The target is MbcA, the mycobacterial cidal antitoxin of Mycobacterium tuberculosis: MGVNVLASTVSGAIERLGLTYEEVGDIVDASPRSVARWTAGQVVPQRLNKQRLIELAYVADALAEVLPRDQANVWMFSPNRLLEHRKPADLVRDGEYQRVLALIDAMAEGVFV

The starting design is a minibinder of 82 residues: SNVKNMSEEEKVEAYKQLIELAQELEDPEEKERAAEMIRRILVRALKFKDEKLLEQLYDAASEFLGEDVEKAIEKGRKIQAQ

Backbone model:
Amino acid sequence: MGVNVLASTVSGAIERLGLTYEEVGDIVDASPRSVARWTAGQVVPQRLNKQRLIELAYVADALAEVLPRDQANVWMFSPNRLLEHRKPADLVRDGEYQRVLALIDAMAEGVFV
Amino acid sequence: SNVKNMSEEEKVEAYKQLIELAQELEDPEEKERAAEMIRRILVRALKFKDEKLLEQLYDAASEFLGEDVEKAIEKGRKIQAQ
Repeated sequence: MGVNVLASTVSGAIERLGLTYEEVGDIVDASPRSVARWTAGQVVPQRLNKQRLIELAYVADALAEVLPRDQANVWMFSPNRLLEHRKPADLVRDGEYQRVLALIDAMAEGVFV
Repeated sequence: SNVKNMSEEEKVEAYKQLIELAQELEDPEEKERAAEMIRRILVRALKFKDEKLLEQLYDAASEFLGEDVEKAIEKGRKIQAQ
């Protein structure tokens, strides 16, 4: 059961944002090989930061509502002036996903950043 | 902006997957952090039109949160306003 949910969650985030396994791994502190095996349903990881994955998946869903995939990917990995020139992906990695969501919500209301 | 719109069905399925994964969290602080996220998801879902899909989402969220959906939505609005 947990293997299927893990695989679906990771695959969904990848699909919504056009992420590579390396990009997912950087956010959730895992190797790209581990991420690939998760998406294939081959392993149940012992040290998955499930909280970060959940937060990444939510950010991915929210961002997909306001930017097309190519633009969403660029946005996630580009330093952002309103985030002290940090990348949104780095904030998610560091547990600051709520700040990223606040910007996404502002974008949804027509305030582009 | 040009968005690649997920249908309401696809969005509800994605949200249910997040809730299911949150049920596997073991740390009480992580569970509460996920609970806040799920309450905000319920607020965002208020715009959905398909009542059957909303019921599925509400059932999954209520099961995880252990609270009435109406109370969860009220709490989610308060978190969002902060």

The site is a mostly helical surface with a nonpolar middle and charged edges. From the binder's first helix, Leu21 rests on target Val5, Thr9 and Ile54, and Leu18 on Ile54 and Tyr58. Its second helix brings Met37 and Ile41 against the same tyrosine. Around them, binder Lys11, Arg44 and Lys47 form salt bridges with target Glu65, binder Arg40 and Arg44 with target Asp105, and binder Arg33 with target Glu55. All structures here are predictions, and every change in binding is a computational model's judgment of them, with nothing measured. Mutations are always in the binder and are made on the current lead, the best design so far.

The first mutant combines Arg33Lys and Arg44Gln, and the model finds it far less likely to bind than the start. Besides pairing with target Glu55, Arg33 lies against Gln51 and Tyr97 and hydrogen-bonds to the Gly95 backbone. Lysine has less reach, and glutamine lacks the charge for Arg44's salt bridges. Either loss could matter, but the mutant has no reliable pose to inspect.

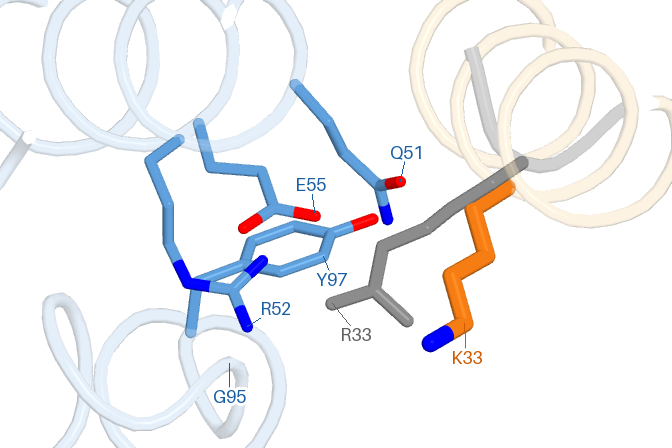
Arg33Lys beside target Gln51, Arg52, Glu55, Gly95 and Tyr97, with the old side chain gray, the new one orange and target residues blue. Throughout, dashed lines are the polar contacts of just the one model drawn; only those that persist from model to model count as bonds in the text.

Lys11Leu, Arg33Lys and Arg40Gln together leave the predicted chance of binding about the same, and the start remains the lead. All three positions give up salt bridges. Leu11 lies against target Asp61 and Glu65, Lys33 keeps only target Gln51, and Gln40 meets target Gln98. Binder Asn5 gains hydrogen bonds to the target backbone at Glu65 and Val66, which may compensate.

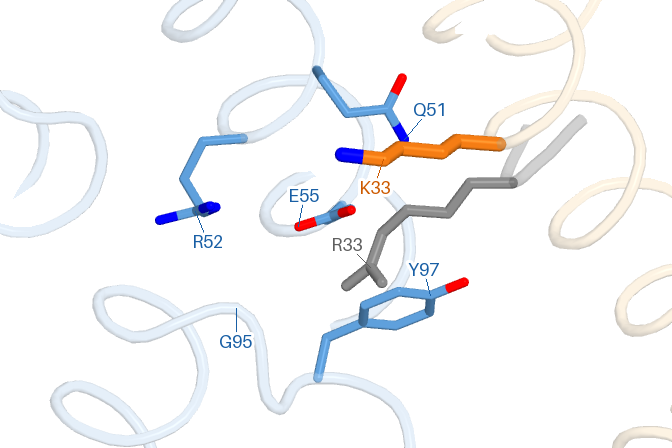
Arg33Lys with target Gln51, Arg52, Glu55, Gly95 and Tyr97.

Pairing Arg33Lys with Arg44Lys makes binding less likely in the model, which cannot place this mutant with confidence. Both positive charges survive, so charge alone seems insufficient. Since Lys33 is tolerated in the previous mutant, suspicion falls on position 44, where arginine's broad guanidinium group may span target Glu65 and Asp105 better than a single amine.

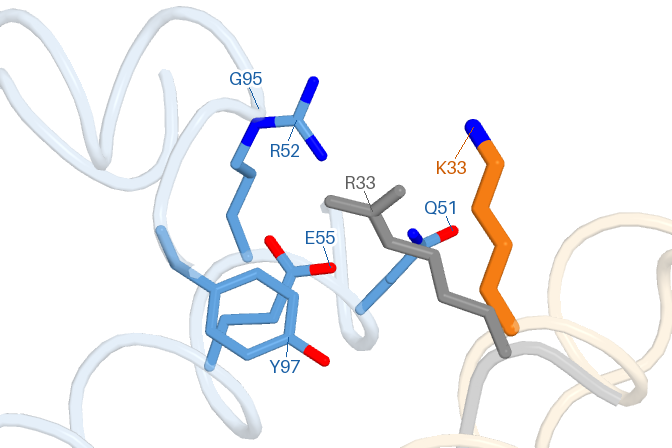
Arg33Lys near target Gln51, Glu55 and Tyr97.

With Lys11Leu, Tyr15Leu and Arg33Lys, the design is predicted to be far less likely to bind, and no dependable pose emerges. Binder Tyr15 only grazes target Asp61 and Glu65 in the lead, so its contacts do not explain the drop. The other two mutations are tolerated alongside Arg40Gln, which hints that the ring matters, perhaps by supporting the binder's own fold.

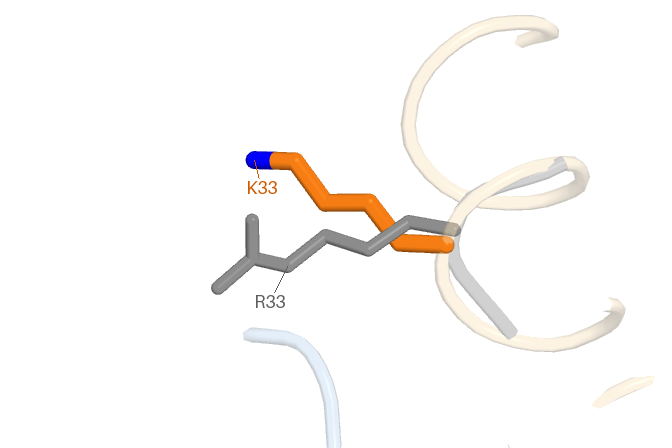
Arg33Lys, with the old binder laid onto the new pose and no target residue near enough to draw.

Leu21Lys with Arg40Lys sharply lowers the modelled likelihood of binding and leaves the pose uncertain. Leu21 normally sits among target Val5, Thr9 and Ile54, where a lysine would have to shed water without an acidic partner. That is a plausible cause, although shortening Arg40 could also disturb its salt bridge to target Asp105.

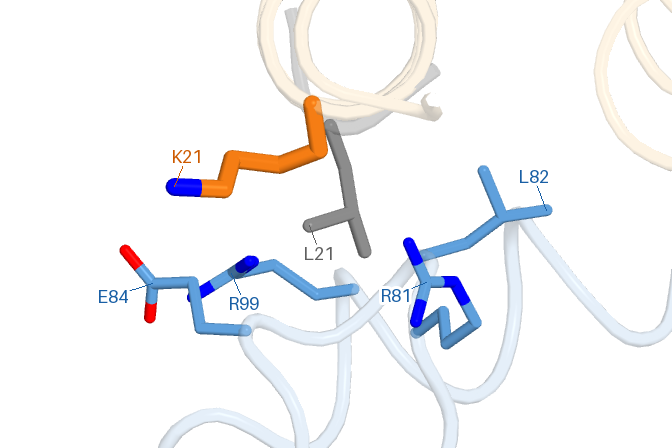
Leu21Lys, with the old binder laid onto the new pose, near target Arg81, Leu82, Glu84 and Arg99.

A mutant carrying Leu21Arg and Arg33Lys is also far less likely to bind, by the model. Its placement is too uncertain to read new contacts from. Two different positive residues at binder position 21 now accompany large losses, suggesting that the patch around target Val5 and Ile54 needs a nonpolar partner, though neither is tested alone.

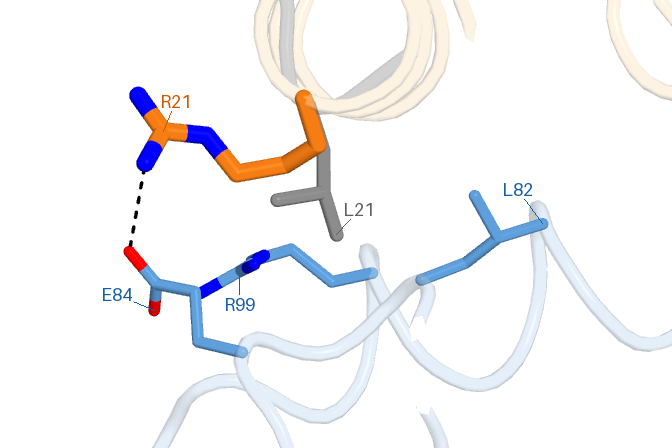
Leu21Arg, with the old binder laid onto the new pose, near target Leu82, Glu84 and Arg99.

Asn2Leu, Glu20Leu and Arg33Asn yield a design the model considers less likely to bind. Asn33 hydrogen-bonds to target Gln51 but no longer reaches Glu55, Gly95 or Tyr97. Leu20 loses the glutamate's contact with target Val5, and position 2 only brushes target Pro68 either way. The added leucines thus appear to bury little against the target in return for what is lost.

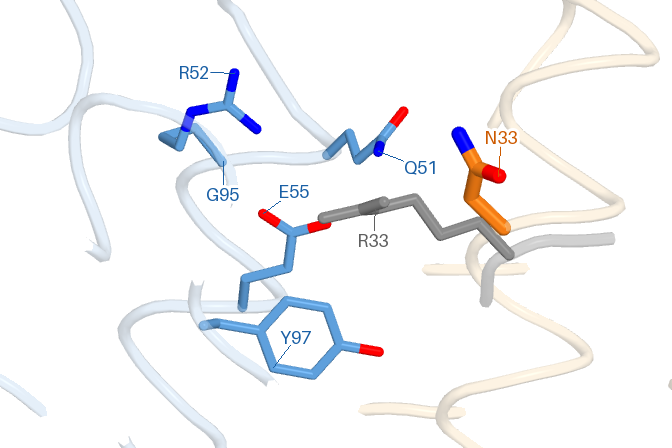
Arg33Asn with target Gln51, Arg52, Glu55, Gly95 and Tyr97.

After Lys11Glu and Leu25Asn, binding is predicted to be less likely, with no trustworthy pose. The first mutation puts a negative charge where lysine pairs with target Glu65, inviting repulsion. The second puts a small polar group in place of a loop leucine that covers target Lys50, Gln51 and Ile54. Their effects cannot be separated.

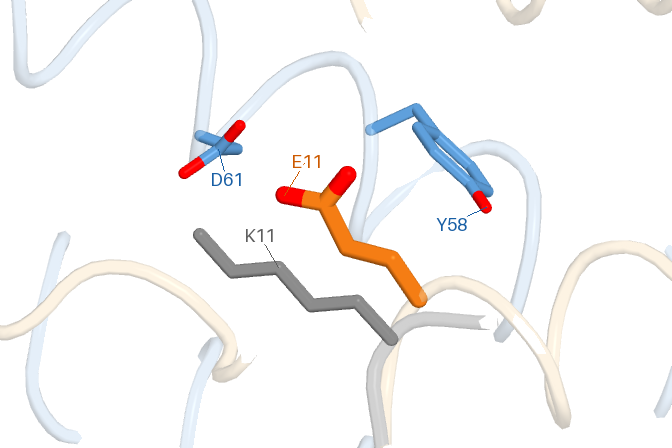
Lys11Glu, with the old binder laid onto the new pose, near target Tyr58 and Asp61.

Ala14Ser and Lys78Glu make the design far more likely to bind, by the model, and this mutant becomes the current lead. Where Ala14 merely skims target Arg16, Ser14 hydrogen-bonds to target Asp61, giving the carboxylate a partner with little added bulk. Position 78, on the fourth helix, has no lasting target contact in either form, and binder Glu24 loses its salt bridge to target Lys50. The serine is the visible explanation, but Glu78 could contribute through overall charge or the fold.

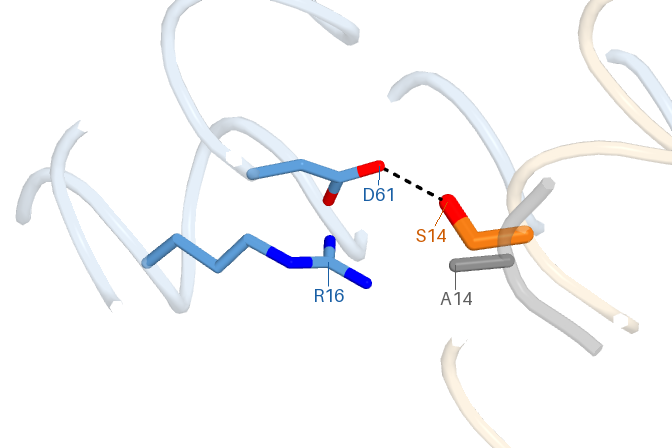
Ala14Ser with target Arg16 and Asp61.

Adding Asn2Val, Glu20Leu and Glu30His to this lead reduces the computed likelihood of binding. Leu20 and His30 keep their predecessors' contacts with target Val5 and Gln51, respectively, while Val2 scarcely reaches target Pro68 and Arg69. Elsewhere, binder Arg33 slips off target Gln51, and binder Ser1 gains a hydrogen bond to target Asp70. These mixed changes offer no clear cause.

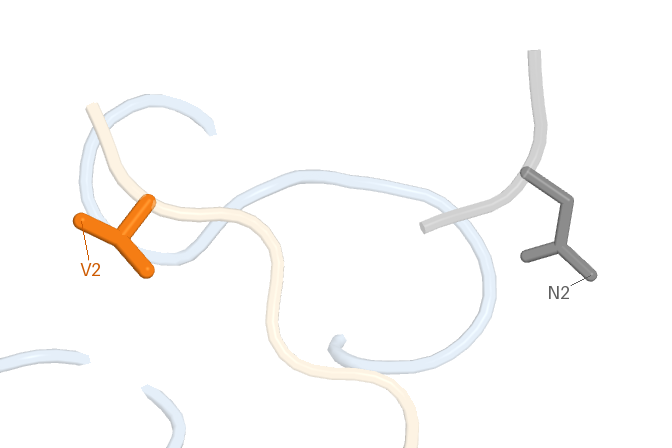
Asn2Val, with the old binder laid onto the new pose and no target residue within drawing range.

Val3Leu with Arg33Leu is slightly less likely to bind in the model's view, so the lead stands. The pose shifts, position 3 moves from target Pro68 to Val66, and binder Lys11 loses its salt bridge to target Glu65. Leu33 cannot make arginine's polar bonds, but it settles against target Ile54, Glu55 and Tyr97. That packing may explain why the cost is small.

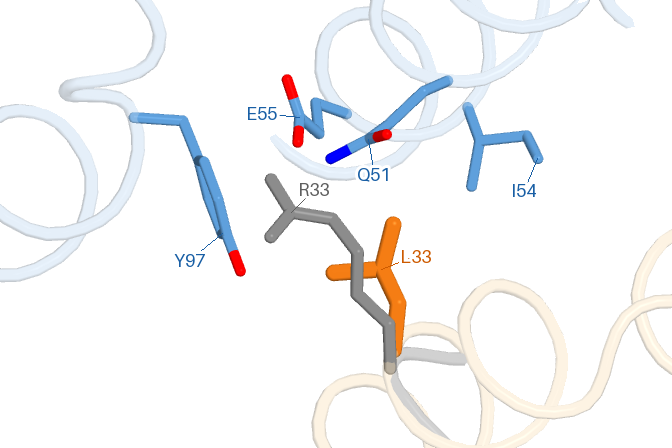
Arg33Leu, with the old binder laid onto the new pose, among target Gln51, Ile54, Glu55 and Tyr97.

For Val3Met, Tyr15His and Leu18Phe, the prediction is a much lower chance of binding. Met3 stays on target Pro68. His15 trades packing on target Tyr58 for a hydrogen bond to Asp61, and Phe18 keeps target Ile54 but also leaves Tyr58. Uncovering that ring from two positions may be the main cost, though binder Lys11 and Gln17 also lose their bonds to target Glu65 and Ser8.

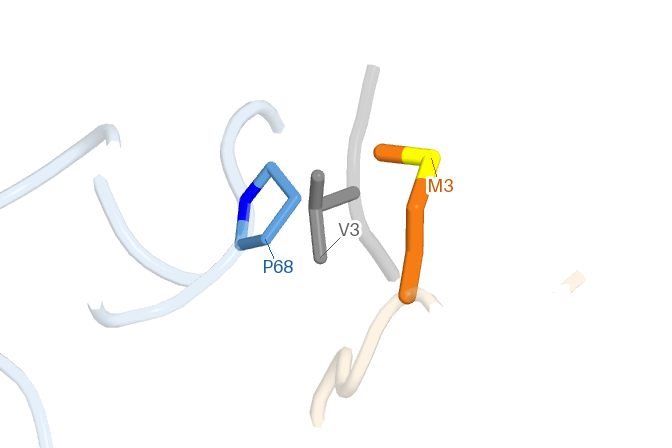
Val3Met, with the old binder laid onto the new pose, beside target Pro68.

Ser1Met and Val3Lys make no appreciable difference to how likely the model finds binding, and neither is kept. Position 1 remains free of the target, and Lys3 lets go of target Pro68. Meanwhile binder Lys4 finds target Phe112, and binder Glu24 pairs with target Lys50 again. The binder's N-terminal loop seems able to exchange one contact for another at little cost.

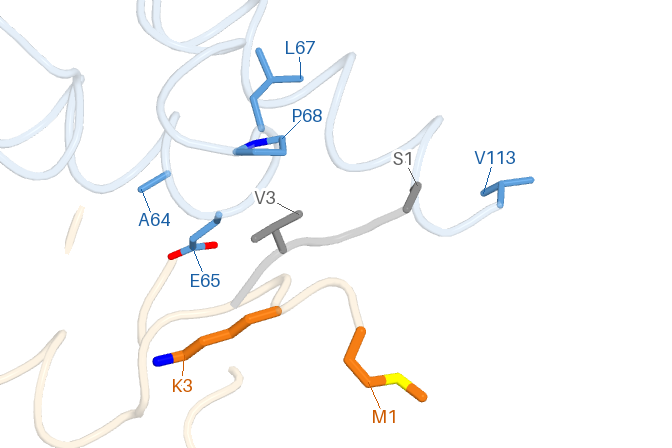
Val3Lys and Ser1Met with target Ala64, Glu65, Leu67, Pro68 and Val113.

Gln17Asn, Met37Ile and Val69Ala greatly raise the predicted likelihood of binding, and all three pass into the current lead. Asn17 preserves the contact with target Val5 and the hydrogen bond to Ser8 using a shorter side chain. Ile37 retains target Ile54, Tyr58 and Tyr97 and adds Glu55, while binder Arg40 now leans on target Tyr58 and Leu101. Binder position 69 stays out of the interface. Less flexible side chains at 17 and 37 may hold similar contacts at a lower entropic cost, but no single mutation can take the credit.

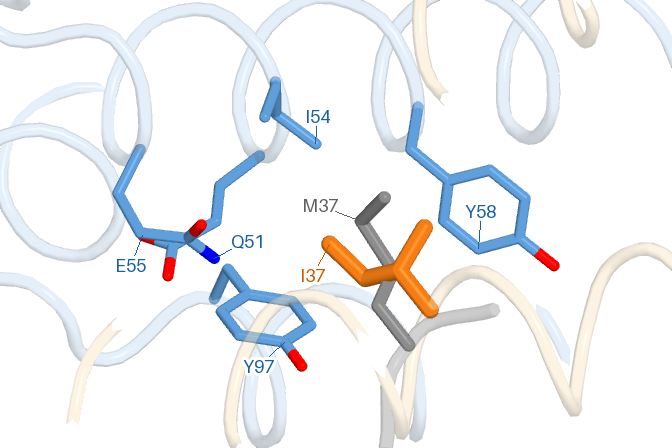
Met37Ile among target Gln51, Ile54, Glu55, Tyr58 and Tyr97.

The Glu63Lys and Gln80Leu mutant comes out of the model less likely to bind than this lead. The positions lie on the third and fourth helices, and neither holds a target contact before or after. Binder Lys11 loses its salt bridge to target Glu65 and binder Val3 leaves target Pro68, while other contacts form. Any effect is presumably indirect, through charge or helix packing.

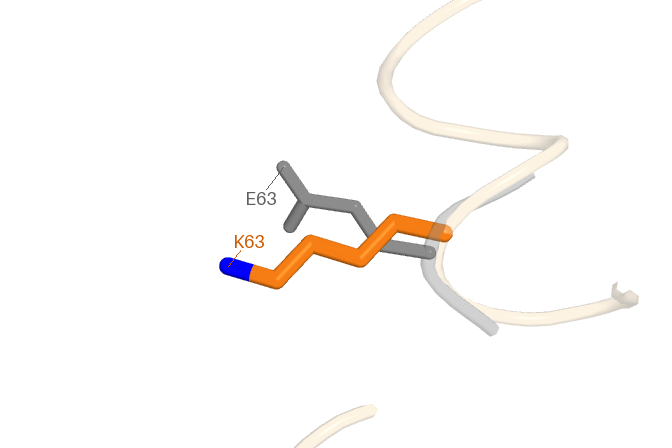
Glu63Lys, with no target residue close enough to show.

Gln23Leu and Leu46Val give a mutant that is more likely to bind, by the model, and it takes over as the current lead. These residues belong to the first and second helices but have no stable contact with the target, old or new. Binder Arg40 gains a hydrogen bond to target Tyr58 and a salt bridge to Asp105, while binder Ile37 loses target Ile54. A small adjustment of the two helices could account for this, though that is an inference.

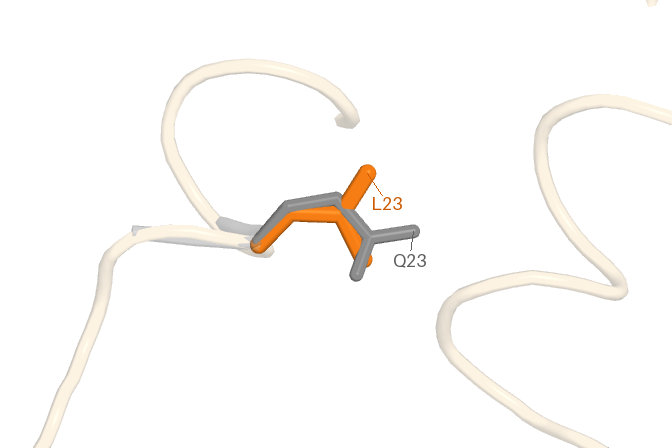
Gln23Leu, with no target residue near enough to draw.

Combining Lys11Leu, Asn17Gln and Arg44Leu lowers the modelled chance of binding, and the mutations are dropped. The salt bridges from binder Lys11 to target Glu65 and from binder Arg44 to target Asp105 both vanish, and the leucines hardly meet the target. Gln17 still touches target Val5 and Ser8 but lacks the hydrogen bond. Polar bonds are lost with little packing in return, which probably explains the decline.

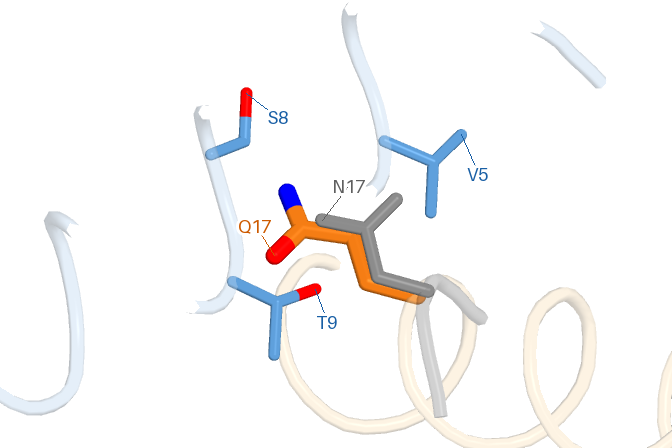
Asn17Gln with target Val5, Ser8 and Thr9.

The best design overall carries Ala14Ser, Gln17Asn, Gln23Leu, Met37Ile, Leu46Val, Val69Ala and Lys78Glu. The model is confident in its interface and finds it far more likely to bind than the start.

Its sequence is: SNVKNMSEEEKVESYKNLIELALELEDPEEKERAAEIIRRILVRAVKFKDEKLLEQLYDAASEFLGEDAEKAIEKGREIQAQ

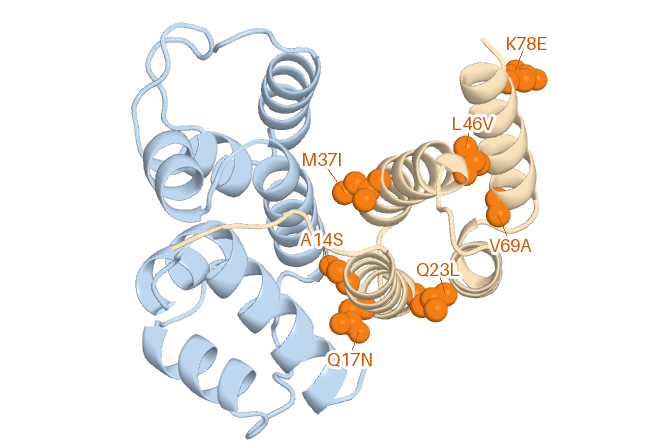
The whole final complex, with the target pale blue, the binder pale orange and the side chains that differ from the start as orange spheres.

Against MbcA, the predictions favor two helices that cover the nonpolar middle of the site and match its polar rim. The middle takes aliphatic side chains: binder Leu21 on target Val5, Thr9, Leu53 and Ile54, and binder Leu18, Ile37 and Ile41 around target Tyr58, joined by the ring of binder Tyr15. Beside it, short polar residues suit the first helix, with binder Ser14 bonding to target Asp61 and binder Asn17 to target Ser8. Each arrives with a large predicted gain, though always in company with other mutations.

At the rim, the favored design offers long basic side chains to the target's acids: Lys11 to Glu65, Arg33 to Glu55, and Arg40 and Arg44 to Asp105. Binder Glu24 answers target Lys50. The bridges from positions 11, 33 and 40 can be given up in at least one combination, whereas every mutant that replaces Arg44 is predicted less likely to bind.

The predictions also argue against a positive charge at binder position 21, replacing Tyr15 and enlarging Leu18, and against an acid at 11 paired with a polar residue at 25, all on evidence from combined mutations. No mutant that alters the binder's first three residues improves on its lead. Positions away from the interface move the predicted outcome in both directions, so they cannot be assumed neutral.